# Side-chain edits in a minibinder against a thiamine pyrophosphate enzyme domain

Target, a thiamine pyrophosphate enzyme N-terminal TPP-binding domain-containing protein: MIHKEALMAELHLTPQPIIEELKKNGVTHVVWLPDSETNFLYERMLAESSIELVPVCREAETMAIAAGLWVGGKKPVVLIQNTGMFESGDSIRGLGLDIGFPMVMMVGYRGWTRHGVTLDSAARFTEPILHAWGIDYYLVETDDDVDRISNAFDEAEKKQTPVACLMGAEYG

Starting design, a 70-residue minibinder: MSEERRQELERRAREVVDRLMKLPEDRLNHVYDMQLSGLRAAEIIILTPEEVEVIENAMEEKLRRYKESQ

Folding the sequences together gives this model.
């Protein structure tokens, strides 16, 4: 019974609202490494004909391929987990920050809970590393937060720099 | 390829080089190589060879002019 709580919707981040927000922003490609933190989007992304999934073999390649797509007139996003973001630091610095690539990074926030950062070092270092790079970010925990993805796109375009969306929720 | 599409690609290619020209030369060369690698990876997957050629030619010409002016 959905009366169990109106709060159930507030506690979940589901794939379809994310996909609709990406479509609203004209996203053409999602460059991603399949893993457990990002896999919840997979089947719904495959069903979406307006957005192409571009799988890579290593998280560090996501920024490079996205930068190539961007100069090629496409509108990509990167979809990785926070540990993949750590691995990608040189490409984020060069292709993102040095060039000023106005792209949204969709980052799975492993080790985050609604009660804050856990002892998982992935969670402990995610925001400090973004701060060190000067990359602004938006926390997206539930379907009610999904419009923040549009805020990230607007900010990236205005500032001509990457902006992150930290996806920190139980996946449905 | 439409003329509008070609002009868009050339504009984006030149913009990338404009942004790179703000970097010290050794950094510029490194980031340029990363951009080329990304462009080539996108060619294998998404972009056409003609689109990649337009982008590469525009980047190379802009960079060549910049280096000659230094």
């Amino acid at each position: 019974m959905i009366h169990k709580e109106a709060l159930m919707a507030e506690l979940h981040l589901t794939p379809q609202p994310i996909i609709e927000e990406l479509k609203k922003n004209g996203v053409t490609h999602v460059v991603w490494l399949p893993d457990s933190e990002t896999n919840f989007l997979y089947e719904r992304m495959l069903a979406e004909s307006s957005i192409e999934l571009v799988p890579v073999c290593r998280e560090a390649e996501t920024m490079a391929i996205a930068a190539g797509l961007w100069v090629g007139g496409k509108k990509p996003v990167v979809l990785i987990q926070n540990t993949g973001m750590f691995e990608s630091g040189d490409s984020i610095r060069g292709l993102g920050l040095d060039i000023g690539f106005p792209m949204v990074m969709m980052v799975g926030y492993r080790g985050w809970t609604r009660h804050g950062v856990t002892l998982d070092s992935a969670a402990r270092f995610t925001e400090p590393i973004l701060h060190a790079w000067g990359i602004d970010y938006y926390l997206v925990e539930t379907d009610d937060d999904v419009d923040r993805i549009s805020n990230a796109f607007d900010e990236a375009e205005k500032k001509q720099t990457p902006v992150a969306c930290l996806m920190g929720a139980e996946y449905g | 390829m439409s003329e509008e599409r070609r002009q868009e690609l050339e504009r984006r290619a030149r913009e990338v080089v404009d942004r790179l020209m703000k970097l010290p030369e050794d950094r510029l060369n490194h980031v340029y190589d990363m951009q080329l690698s990304g462009l080539r990876a996108a060619e294998i997957i998404i972009l056409t060879p003609e689109e990649v050629e337009v982008i590469e030619n525009a980047m190379e010409e802009k960079l060549r002019r910049y280096k000659e002016s230094q």

The site centred on two helical stretches of the target. One, from Ala64 to Gly72, was largely nonpolar; the other mixed Gly94, Leu95 and Ile99 with the charged Asp90, Arg93 and Asp98. Strand residues His29, Glu52 and Val54 and loop residues including Lys74, Phe101 and Gln160 completed the surface.

All structures and changes in binding came from prediction, not measurement. Each candidate was made by editing the running best, initially the starting design, and was compared with it.

## 1. Leucine 47 to threonine

Changing leucine 47 to threonine left computed binding about the same. This binder loop residue became smaller and more polar, but neither version could be placed reliably on the target, and the edit was dropped.

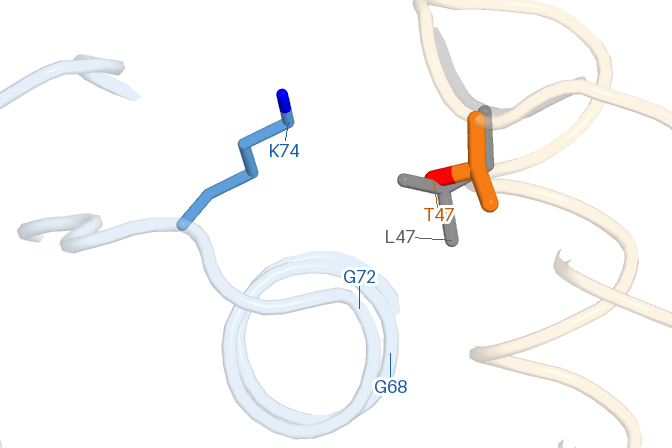
Leucine 47 to threonine, with the old side chain gray, the new one orange, and target Gly68, Gly72 and Lys74 blue. Only one of the repeated predictions is pictured each time, with dashes for its possible hydrogen bonds; the text follows the consensus of the predictions, so the two can differ.

## 2. Arginine 12 to methionine

Arginine 12 to methionine was expected neither to help nor to hurt. Removing a positive charge from the binder's first helix left the binding mode unresolved, so arginine stayed.

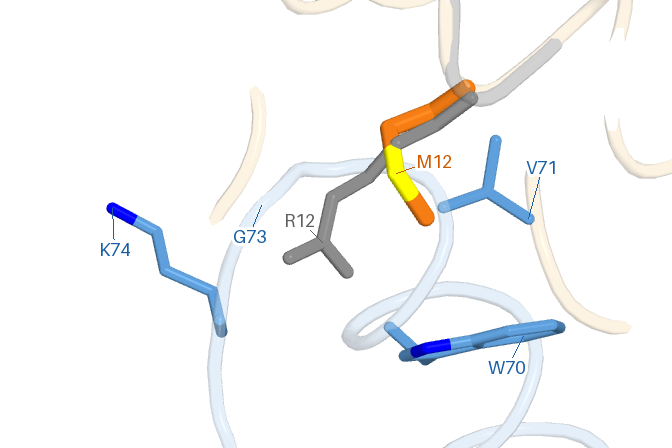
Arginine 12 to methionine, with target Trp70, Val71, Gly73 and Lys74.

## 3. Leucine 39 to methionine

Predicted affinity was essentially unchanged by leucine 39 to methionine. This exchange of nonpolar side chains in the binder's second helix produced no well-defined complex and was not kept.

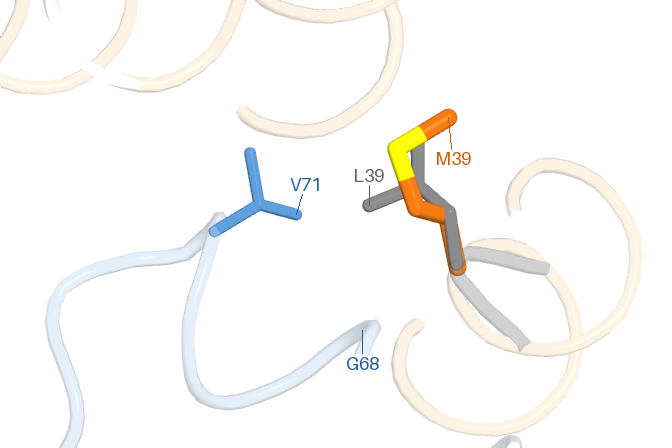
Leucine 39 to methionine, with target Gly68 and Val71.

## 4. Arginine 19 to isoleucine

With the edit of arginine 19 to isoleucine, computed binding went down. The binder's first helix lost a long, charged side chain, but no dependable contacts were available to explain the decline. The starting design remained the running best.

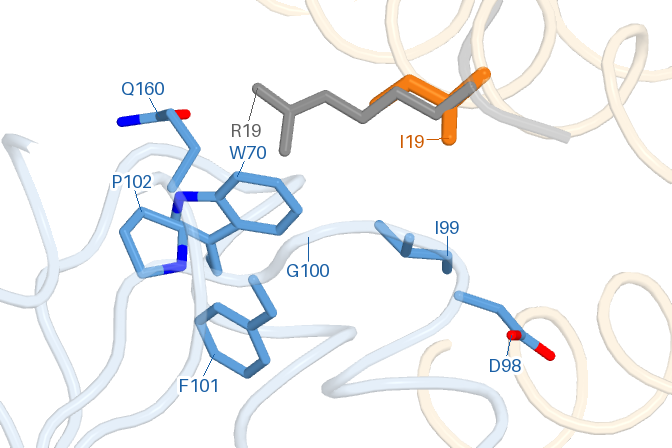
Arginine 19 to isoleucine, with target Trp70, Ile99, Gly100 and Gln160.

## 5. Glutamine 35 to methionine

Glutamine 35 to methionine was expected to enhance affinity. The binder now took up a defined position, with Met35 of its second helix resting against target Ala67, Val71, Leu95 and Phe101. A flexible, nonpolar side chain probably suited this hydrophobic patch better than an amide, which is costly to bury without hydrogen-bond partners. This candidate became the running best.

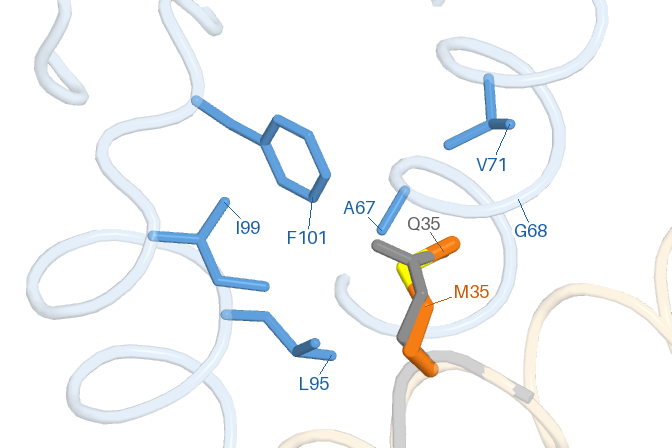
Glutamine 35 to methionine, with target Ala67, Val71, Leu95 and Phe101.

## 6. Leucine 20 to tyrosine

Leucine 20 to tyrosine made little difference to computed binding. Leucine, in the binder's first helix, had lain against target Ile99, whereas tyrosine only grazed it. Close packing here appeared dispensable, although leucine was retained.

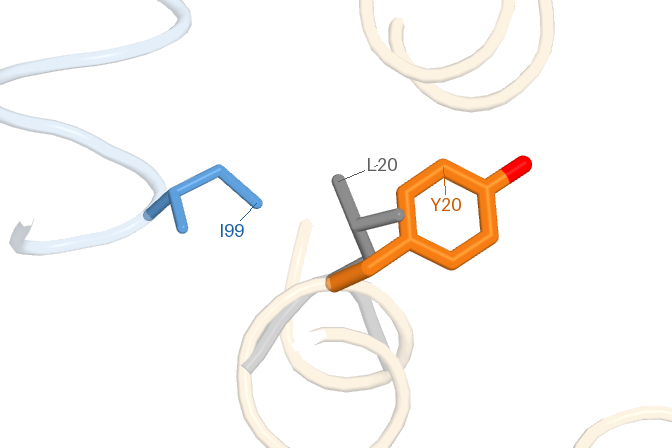
Leucine 20 to tyrosine, with target Ile99.

## 7. Arginine 27 to glutamate

Changing arginine 27 to glutamate was expected to leave affinity much as it was. From the binder's second helix, arginine had formed a salt bridge with target Asp98 while lying near the positive Arg93. Glutamate reversed the arrangement, pairing with Arg93 beside the negative Asp98. Either charge apparently met both attraction and repulsion, and the edit was set aside.

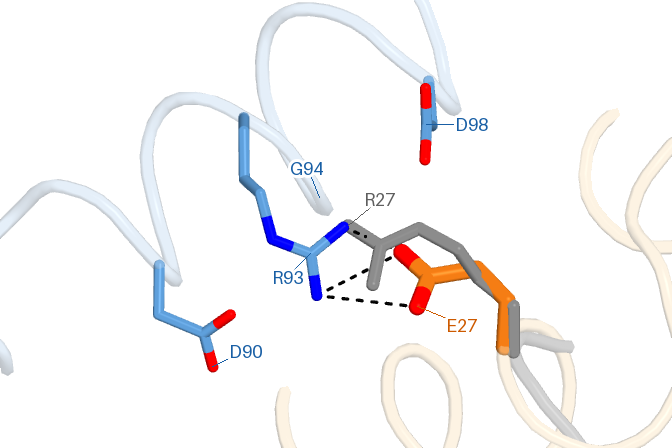
Arginine 27 to glutamate, with target Asp90, Arg93 and Asp98.

## 8. Arginine 27 to isoleucine

After the edit of arginine 27 to isoleucine, computed binding held steady. Isoleucine only brushed target Asp98, giving up both the salt bridge and the like-charge approach to Arg93. As with glutamate, this suggested little net benefit from charge here. The running best kept arginine.

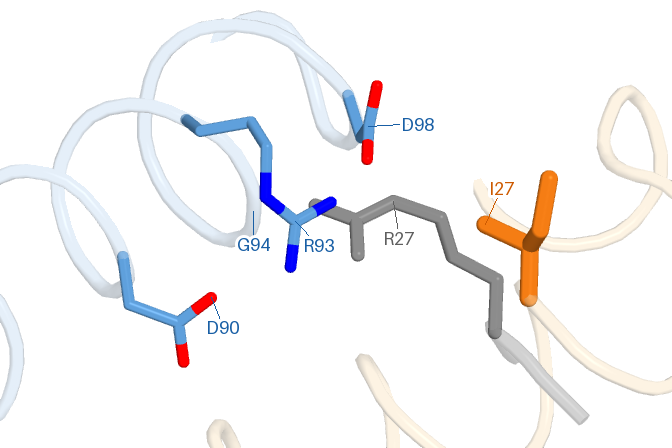
Arginine 27 to isoleucine, with target Asp90, Arg93 and Asp98.

## 9. Isoleucine 46 to methionine

Isoleucine 46 to methionine was expected to hurt binding. Isoleucine, in a binder loop, had contacted target His29, Glu52, Val54 and Leu69; with methionine, the binder's placement became uncertain. The longer side chain may have been hard to accommodate on this partly polar surface, and it was not carried forward.

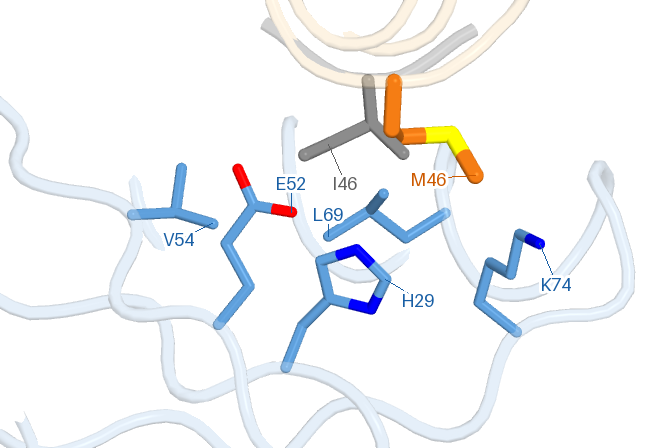
Isoleucine 46 to methionine, with target His29, Glu52, Val54 and Leu69.

## 10. Histidine 30 to tyrosine and isoleucine 55 to leucine

Together, histidine 30 to tyrosine and isoleucine 55 to leucine were expected to reduce affinity. In the binder's second helix, His30 had hydrogen-bonded to target Asp90, and in its third, Ile55 had leaned on target Val71. The edited binder had no reliable orientation. A lost hydrogen bond or an altered nonpolar fit could have been responsible, but the edits were not tested separately. Neither was kept.

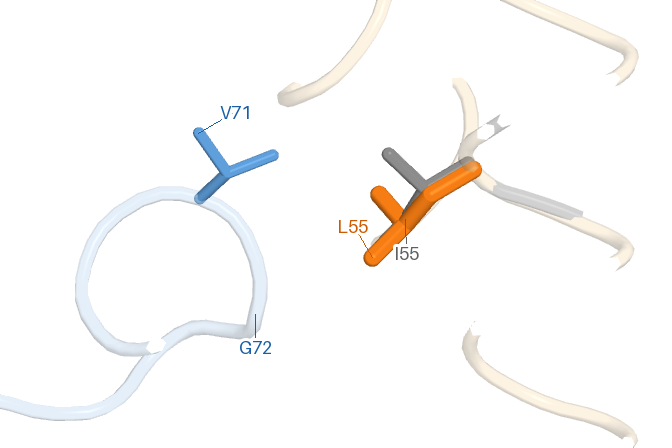
Isoleucine 55 to leucine, with target Val71 and Gly72.

## 11. Leucine 20 to proline

Leucine 20 to proline lowered computed binding and was discarded. Leucine had met target Ile99, while the proline candidate gave no well-defined complex. Because tyrosine had been tolerated with little contact, the likelier cause was distortion of the binder's first helix: proline lacks the backbone NH needed for helical hydrogen bonding.

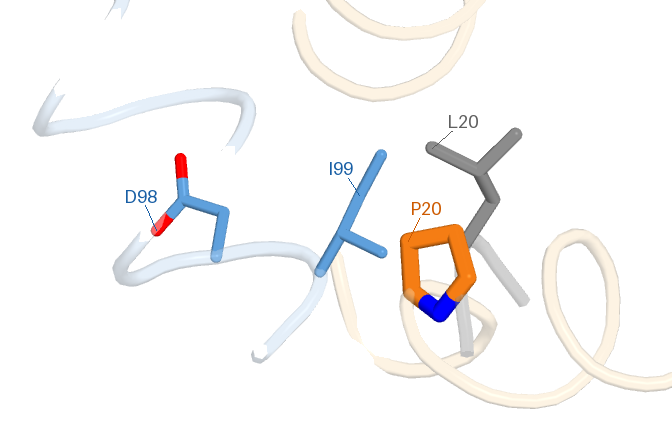
Leucine 20 to proline, with target Asp98 and Ile99.

## 12. Valine 16 to leucine

The edit of valine 16 to leucine was predicted to be neutral. In the binder's first helix, this position's contact shifted from target Phe101 to Ile99. One hydrophobic contact seemed to substitute for another, and valine stayed.

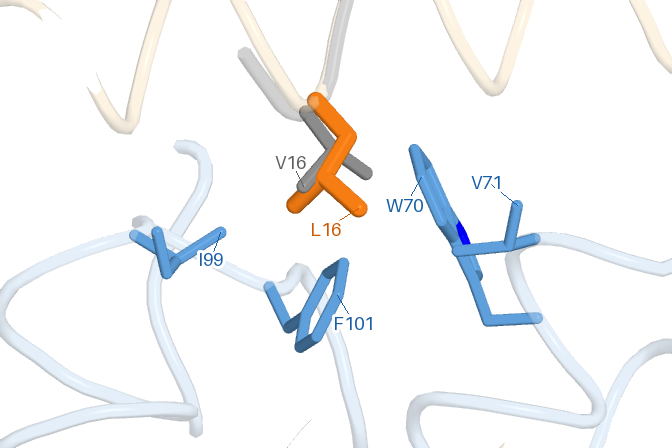
Valine 16 to leucine, with target Trp70, Val71, Ile99 and Phe101.

## 13. Methionine 35 to leucine

Methionine 35 to leucine left expected affinity about level. Methionine had reached target Ala67, Val71, Leu95 and Phe101, whereas leucine kept only Ala67. Nonpolar character may therefore have mattered more than the exact contacts. Methionine was retained.

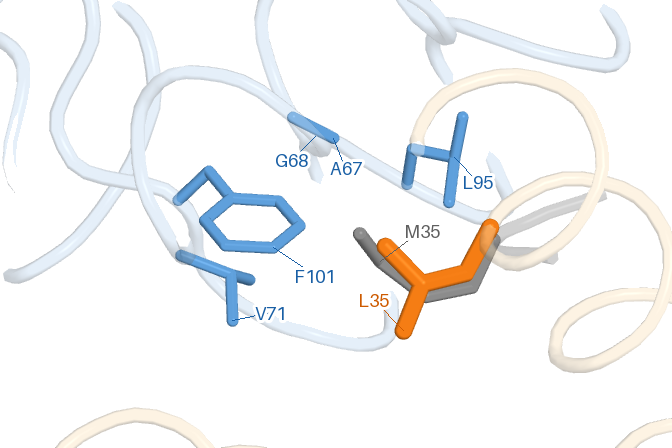
Methionine 35 to leucine, with target Ala67, Val71, Leu95 and Phe101.

## 14. Arginine 19 to isoleucine

When the edit of arginine 19 to isoleucine was repeated in the binder carrying Met35, computed binding went down sharply. Arginine had lain along target Ile99 and hydrogen-bonded to Gln160 and the backbone of Gly100; with isoleucine, the binding mode was unresolved. A short, nonpolar side chain cannot supply those bonds, which plausibly explained the loss and agreed with candidate 4. Arginine stayed.

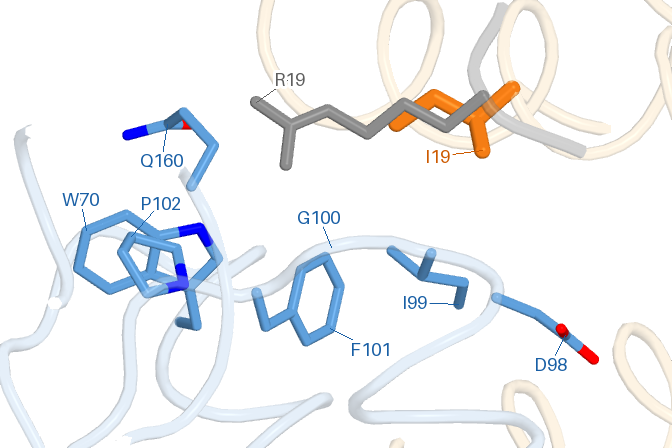
Arginine 19 to isoleucine, with target Trp70, Ile99, Gly100 and Gln160.

## 15. Leucine 9 to valine and methionine 35 to alanine

Combining leucine 9 to valine with methionine 35 to alanine was expected to hurt. Leu9, in the binder's first helix, had covered target Gly72, and binder Met35 had occupied the hydrophobic patch. With both shortened, the binder could not be placed reliably. Lost packing was a reasonable explanation, though neither edit could be blamed alone, and both were dropped.

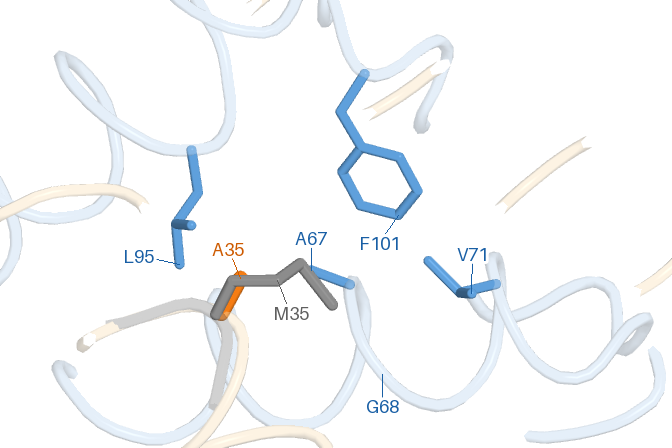
Methionine 35 to alanine, with target Ala67, Val71, Leu95 and Phe101.

## 16. Isoleucine 46 to glycine

Isoleucine 46 to glycine was expected to enhance affinity greatly. Packing against target His29, Glu52, Val54 and Leu69 gave way to glancing contact with His29, Leu69 and Lys74, while binder Leu39 came to rest on target Gly68. Removing the side chain may have relieved crowding or freed the loop to let the helices settle, consistent with the poorer result for methionine. This candidate became the running best.

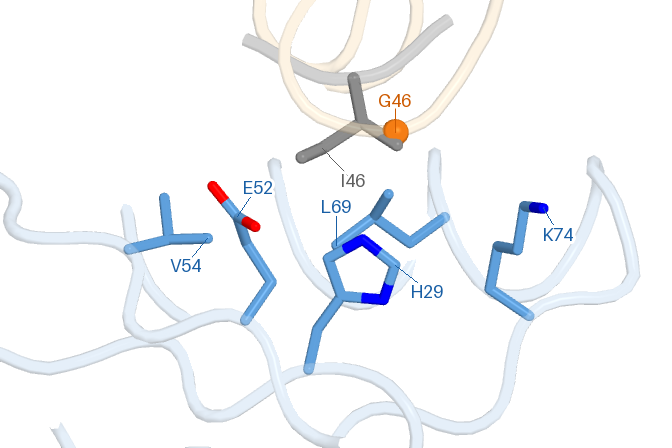
Isoleucine 46 to glycine, with target His29, Glu52, Val54, Leu69 and Lys74.

## 17. Alanine 13 to glycine and isoleucine 44 to glycine

With alanine 13 to glycine and isoleucine 44 to glycine together, computed binding went up. Position 13, in the binder's first helix, only skimmed target Val71 before and after, and loop position 44 had no persistent target contact in either form. Elsewhere, binder Met35 gained contact with target Ile99, and binder Leu39 lost target Gly68. These contacts did not clearly explain the gain, and neither edit could be credited alone. Both were carried forward.

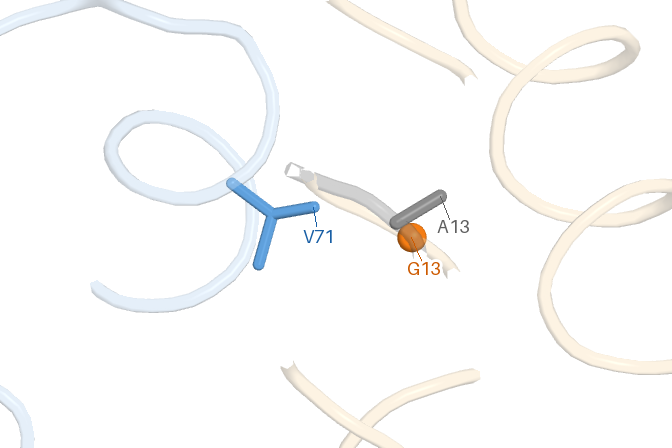
Alanine 13 to glycine, with target Val71.

## The final design and what the predictions favored

Candidate 17 was the best overall and was predicted to bind far better than the starting design. It carried alanine 13 to glycine, glutamine 35 to methionine, isoleucine 44 to glycine and isoleucine 46 to glycine.

Final sequence: MSEERRQELERRGREVVDRLMKLPEDRLNHVYDMMLSGLRAAEGIGLTPEEVEVIENAMEEKLRRYKESQ

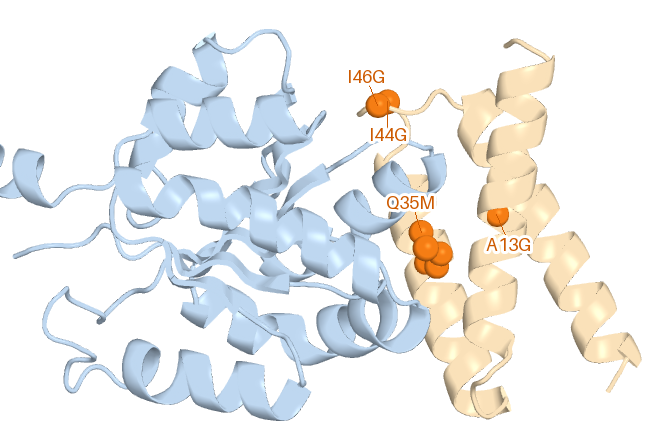
The whole final complex, with the target pale blue, the binder pale orange, and side chains that differ from the start as orange spheres.

The predictions favored a nonpolar binder face against the target's helices, with methionine or leucine rather than glutamine at position 35. In the final model, binder Met35 met target Ala67, Val71, Leu95 and Ile99. Binder Val16 and Ile55 also contacted target Val71, and binder Leu20 contacted target Ile99. Binder Val31, Met34, Ala41 and Ala42 extended this face but were never varied.

Among polar residues, the clearest preference was for arginine at binder position 19, which in the final model hydrogen-bonded to target Gln160 and the backbone of Ile99 and Gly100. Binder His30 bonded to target Asp90, although its contribution was not isolated. Binder Arg27 formed salt bridges with target Asp90 and Asp98, yet that position had earlier accepted glutamate or isoleucine.

In the binder loop beside the target's strands, the predictions strongly favored glycine at position 46, and glycines at loop position 44 and helix position 13 helped as a pair. They argued against methionine at 46, isoleucine at 19, proline at 20, shortening positions 9 and 35 together, and combining tyrosine at 30 with leucine at 55.